The target is an ACT domain-containing protein from Alphaproteobacteria, possibly a single domain of a longer chain. Its binding site spans a helix, a loop and the strand that follows.

Target sequence: MTAFLGASPVSNYQIVSCFSVSAAVDPSVMPRVMAVFAQLGFVPDKWYSTIDGLDGDKLIIDIQMGGLNGSQAEHLAQSIRQIVQVDTVLTSEKRPLATLAHD

Starting nanobody: EVQLVESGGGLVQPGGSLRLSCAASGYTSSTLMSGWYRQAPGKGREFVAAIIIGDETYYADSVKGRFTISRDNSKNTVYLQMNSLRAEDTAVYYCAAMFFSDDSTAYWGQGTQVTVSS

This is the structural model for those sequences.
Amino acid sequence: MTAFLGASPVSNYQIVSCFSVSAAVDPSVMPRVMAVFAQLGFVPDKWYSTIDGLDGDKLIIDIQMGGLNGSQAEHLAQSIRQIVQVDTVLTSEKRPLATLAHD
Amino acid sequence: EVQLVESGGGLVQPGGSLRLSCAASGYTSSTLMSGWYRQAPGKGREFVAAIIIGDETYYADSVKGRFTISRDNSKNTVYLQMNSLRAEDTAVYYCAAMFFSDDSTAYWGQGTQVTVSS
Repeated sequence: MTAFLGASPVSNYQIVSCFSVSAAVDPSVMPRVMAVFAQLGFVPDKWYSTIDGLDGDKLIIDIQMGGLNGSQAEHLAQSIRQIVQVDTVLTSEKRPLATLAHD
Repeated sequence: EVQLVESGGGLVQPGGSLRLSCAASGYTSSTLMSGWYRQAPGKGREFVAAIIIGDETYYADSVKGRFTISRDNSKNTVYLQMNSLRAEDTAVYYCAAMFFSDDSTAYWGQGTQVTVSS
């Protein structure tokens, strides 16, 4: 297997961490949030960004990355929260449907 | 469809140098992040270096001071200059990139072999 993390995130055993970042519309926010991942050597699987809010005054960044354990995901979220322009970071997890067997 | 093509790998003596290139082919836009990763036989993939939007760079501790990542936006190409190579740098080197779009996803190259041996 020539690639482990971030190259093929689809796995029955892989949890996908999701981060929804709400921040001020400021040109420094995108690089600073990206740097949180880059500093740890992480490449996100998906990155969505858009201007939102009623007045167009919020930058929303939705990030997905598989292969993180709970400690890594929490560390990333807390690091993003330290960015002065970031208002909130919401976290969630997605699980592959094929991983569960019911009685 | 974007493809990343690595080149510049090969066999080199300890203390030598190599320059890896990663060229994007197909339709591309501005780069959000590009990076180099490596995998030695029987080991997990290891981060080497990254360059992000705004041209800030990041390095693994094991390569700081020896390796330099750079980018030529006019060629959609990212480089890794590797100096003072050691046997422990032997690995397959992969490049990765994310490009700006409404639905950005990471792309990975197929890898290039670097072998440091006397």

The helix ran through target Met30 to Gln39, the loop through Gly41 to Pro44, and the strand through Asp45 to Ser49. Numbering is sequential along each chain, not by an antibody scheme, and every change was made in the binder. Nothing was measured experimentally; all structures and binding effects are computational predictions.

Round 1 changed phenylalanine 100 to leucine in CDR3, where the ring had grazed target Met30 and Ser49. This likely made a tighter binder than the starting design, and it became the running best. Leucine kept only a light contact with Met30, so the contacts did not explain the gain.

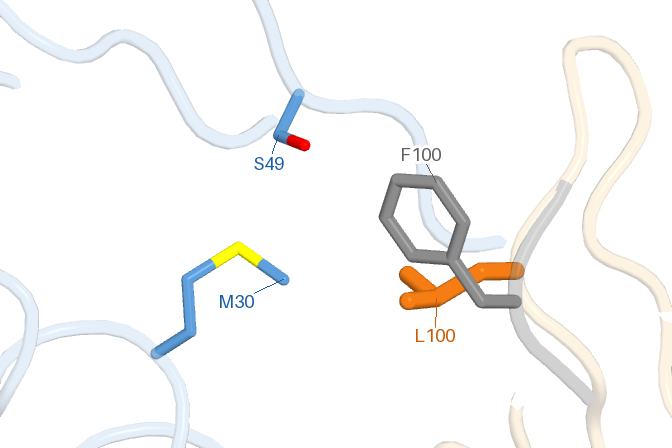
Phenylalanine 100 to leucine near target Met30 and Ser49, with the old side chain gray, the new one orange and target residues blue. Each close-up shows one of several predicted models, with close polar atoms joined by dashes; the text follows the consensus of the predictions, so the two can differ.

Round 2 examined aspartate 102 to serine, at a CDR3 position that brushed target Tyr48. Predicted binding was greatly diminished, and the change was dropped. No reliable complex emerged, a surprising result for so slight a contact.

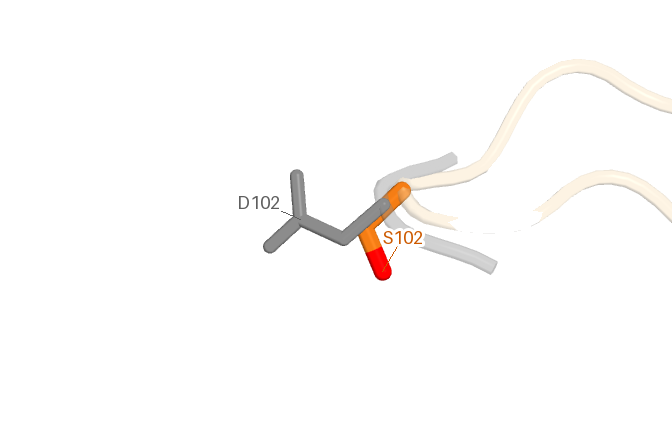
Aspartate 102 to serine, with no target residue near enough to draw.

Round 3 combined tyrosine 58 to tryptophan, leucine 100 to glutamate and serine 104 to glycine. Tyr58 in CDR2 had rested on target Ala35, Ala38 and Gln39, Leu100 had grazed Met30, and Ser104 in CDR3 had lain against Trp47, hydrogen-bonded backbone to backbone. Set against the running best, the variant's modelled binding was far inferior, with no dependable pose. Added bulk, a charge near methionine or a floppier backbone could each have been responsible.

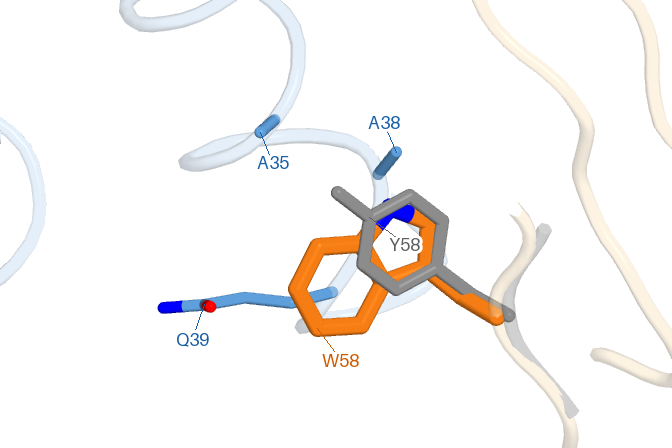
Tyrosine 58 to tryptophan beside target Ala35, Ala38 and Gln39.

Round 4 changed threonine 105 to serine in CDR3, where it lightly touched target Asp45 and Lys46. Predicted affinity was roughly maintained, and the running best stood. Serine made the same faint contacts, suggesting that threonine's methyl group contributed little.

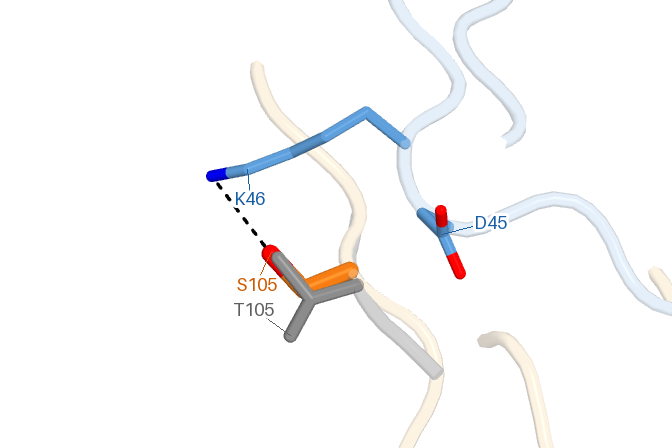
Threonine 105 to serine beside target Asp45 and Lys46.

Round 5 brought together threonine 31 to tyrosine and methionine 33 to phenylalanine in CDR1, plus aspartate 102 to serine. Thr31 had no steady partner, Met33 sat against target Met34, Ala38 and Val43, and Asp102 brushed Tyr48. The combination was predicted to strengthen binding, and all three changes were carried forward. Tyr31 also lacked a steady partner, Phe33 met Met34 and Val43, Ser102 grazed Tyr48 and Ser49, and binder Leu32 lost its contact with Met34. A rigid ring may have suited that nonpolar patch, but no change could be credited individually. Ser102 had fared badly alone, so its effect apparently depended on context.

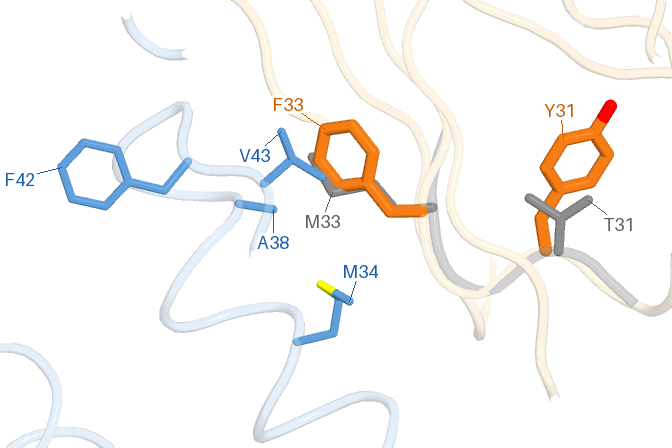
Methionine 33 to phenylalanine and threonine 31 to tyrosine, with target Met34, Ala38, Phe42 and Val43.

Round 6 changed tyrosine 58 to phenylalanine, on the ring lying against target Ala35, Ala38 and Gln39. Modelled association was favored over the running best, and the change was kept. Phenylalanine retained all three partners. Removing the hydroxyl may have avoided the cost of taking a polar group out of water beside two alanines.

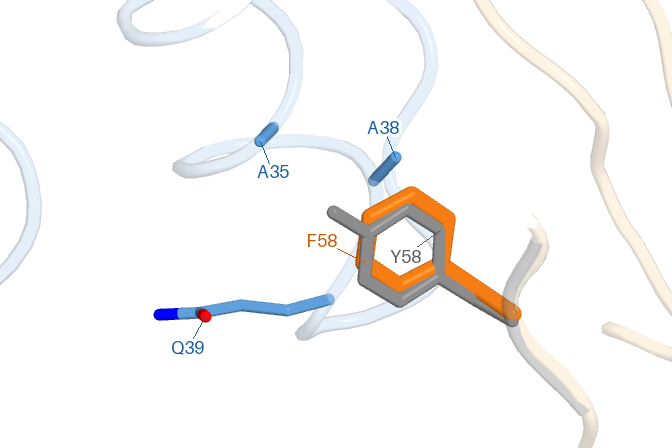
Tyrosine 58 to phenylalanine beside target Ala35, Ala38 and Gln39.

Round 7 changed phenylalanine 33 to alanine, at the contact with target Met34 and Val43. This likely made a much looser binder than the running best, and no convincing pose was found. A methyl group probably could not fill the space that methionine or phenylalanine had occupied.

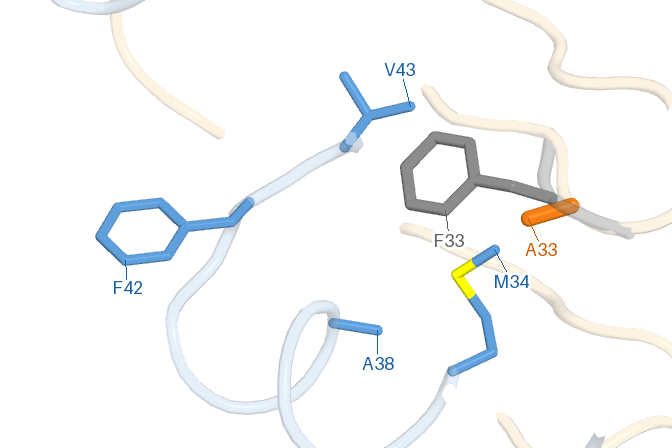
Phenylalanine 33 to alanine, overlaid on the earlier pose, with target Met34, Ala38, Phe42 and Val43.

Round 8 examined serine 102 to glutamate, where serine skimmed target Tyr48 and Ser49. Computed binding was essentially unaffected, and serine stayed. Glutamate formed a backbone-to-backbone hydrogen bond with Ser49, but that bond did not involve its charged side chain and brought no evident benefit.

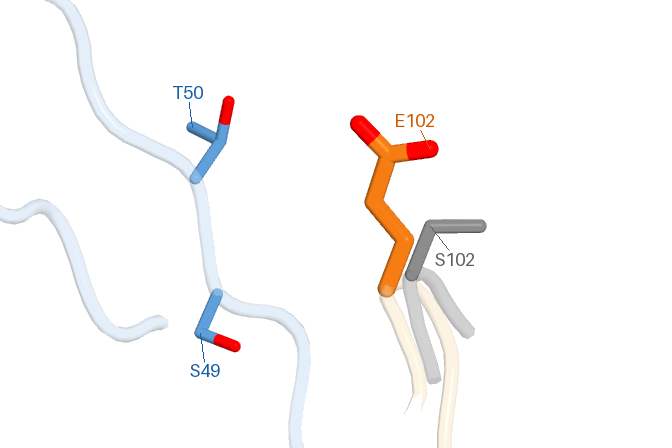
Serine 102 to glutamate near target Ser49 and Thr50.

Round 9 combined phenylalanine 58 to tyrosine, methionine 98 to leucine and aspartate 103 to isoleucine. Phe58 had lain on the target helix, while in CDR3 Met98 nestled among target Val43, Pro44, Lys46 and Trp47, and Asp103 leaned on Tyr48. Predicted binding was far inferior to the running best, and the model could not place the binder reliably. Tyr58 had supported a complex before, which cast suspicion on the two branched replacements without separating them.

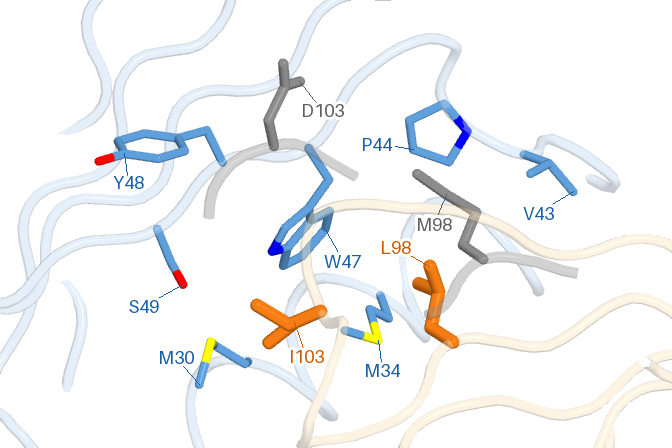
Methionine 98 to leucine and aspartate 103 to isoleucine, with target residues including Val43, Pro44, Trp47 and Tyr48.

Round 10 changed serine 104 to asparagine, at the residue that lay against target Trp47 and paired with its backbone. Predicted affinity decreased sharply, leaving no trustworthy pose. Asparagine can make the same backbone bond in principle, so its larger size or different conformational preferences may have disturbed the pairing.

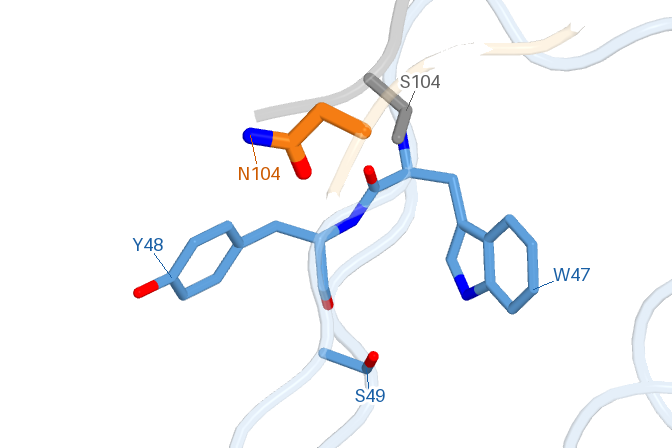
Serine 104 to asparagine beside target Trp47, Tyr48 and Ser49.

Round 11 joined phenylalanine 33 to lysine, leucine 100 to phenylalanine and serine 101 to aspartate. Phe33 had covered target Met34 and Val43, Leu100 by now rested on Met30, and Ser101 in CDR3 grazed Ser49. The set was expected to weaken binding severely, and it gave no credible complex. A charge on the nonpolar patch at position 33 was a plausible cause, though it was not isolated.

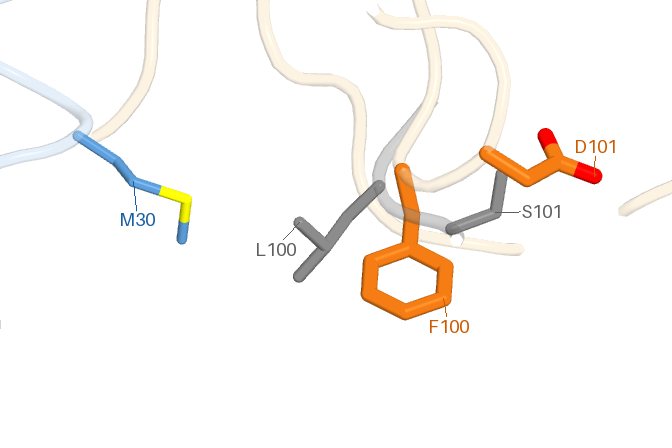
Leucine 100 to phenylalanine and serine 101 to aspartate, overlaid on the earlier pose, with target Met30.

Round 12 changed leucine 32 to threonine in CDR1, where leucine pressed against target Trp47. Modelled association was strongly disfavored relative to the running best, and the pose became uncertain. The shorter, more polar threonine probably covered the indole ring poorly.

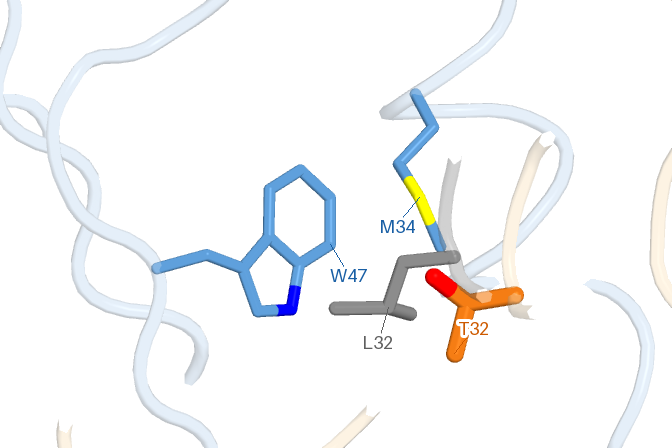
Leucine 32 to threonine near target Met34 and Trp47.

Round 13 combined leucine 32 to glycine, serine 102 to glycine and serine 104 to leucine. Leu32 and Ser104 had both contacted target Trp47, while Ser102 skimmed Tyr48 and Ser49. Together these likely made a far looser binder, with no well-defined pose. Stripping one Trp47 partner while enlarging another may have spoiled the fit, and the glycines may have loosened the loops.

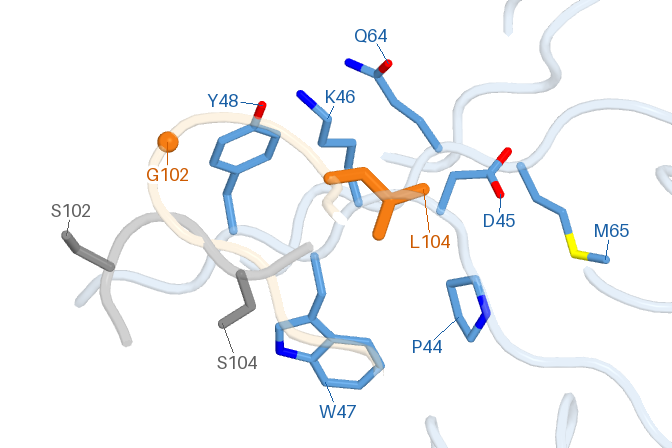
Serine 104 to leucine and serine 102 to glycine, overlaid on the earlier pose, with target residues including Lys46, Trp47 and Tyr48.

Round 14 examined isoleucine 52 to glutamine, at a CDR2 residue seated on target Met34 and Ala35. Predicted binding was greatly diminished, and no reliable arrangement emerged. Those nonpolar side chains presumably offered the amide nothing to replace its hydrogen bonds with water.

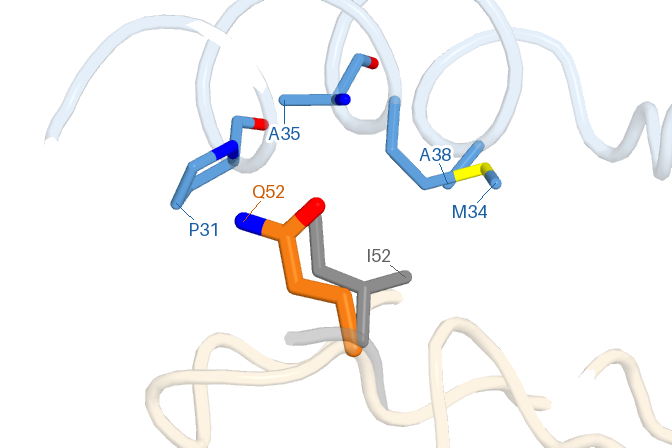
Isoleucine 52 to glutamine, overlaid on the earlier pose, with target Pro31, Met34, Ala35 and Ala38.

Round 15 combined leucine 32 to histidine, leucine 100 to valine and serine 104 to leucine. Leu32 and Ser104 had touched target Trp47, and Leu100 had touched Met30. Against the running best, computed binding was far inferior, without a dependable pose. Disruption around Trp47 would fit the earlier rounds, although the shorter valine could also have contributed.

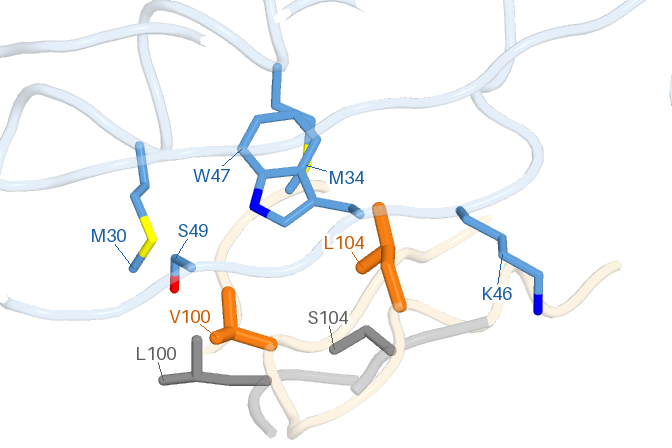
Serine 104 to leucine and leucine 100 to valine, with target residues including Met30, Met34 and Trp47.

Round 16 changed methionine 98 to arginine, amid target Val43, Pro44, Lys46 and Trp47. Predicted affinity decreased steeply, and the binder could not be placed with confidence. Arginine probably brought too much bulk and a positive charge into a largely nonpolar spot beside a lysine.

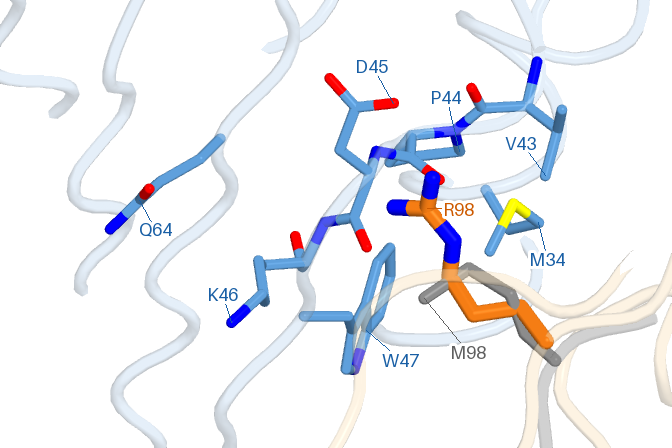
Methionine 98 to arginine, overlaid on the earlier pose, with target residues including Val43, Pro44, Lys46 and Trp47.

The best design overall came from round 6 and carried Tyr31, Phe33, Phe58, Leu100 and Ser102. Its interface was modelled with confidence, and its predicted binding was far better than that of the start.

Final nanobody: EVQLVESGGGLVQPGGSLRLSCAASGYTSSYLFSGWYRQAPGKGREFVAAIIIGDETFYADSVKGRFTISRDNSKNTVYLQMNSLRAEDTAVYYCAAMFLSSDSTAYWGQGTQVTVSS

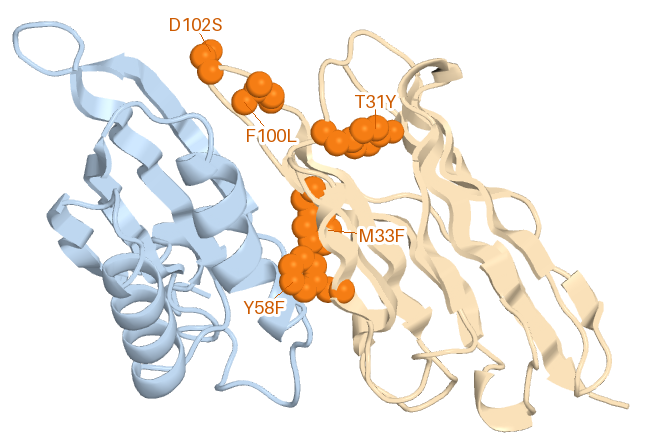
The final complex, with the target pale blue, the binder pale orange and side chains that differ from the start as orange spheres.

Overall, the predictions favored nonpolar coverage of the target's helix and loop: a large hydrophobic side chain at binder position 33 on Met34 and Val43, isoleucine at 52 on Met34 and Ala35, phenylalanine over tyrosine at 58, and leucine over phenylalanine at 100 near Met30. Around target Trp47, they favored keeping binder Leu32, Met98 and the small Ser104. Backbone hydrogen bonds from binder Ser104 to target Trp47, Ala106 to Asp45, and a bond from Tyr37 to the Gly41 backbone completed the modelled interface, though the latter two were never probed. Binder position 105 tolerated serine, and 102 appeared to depend on context. The predictions argued against shrinking the hydrophobic side chains at 32 and 33, putting polar or charged groups at 32, 52 or 98, and enlarging position 104.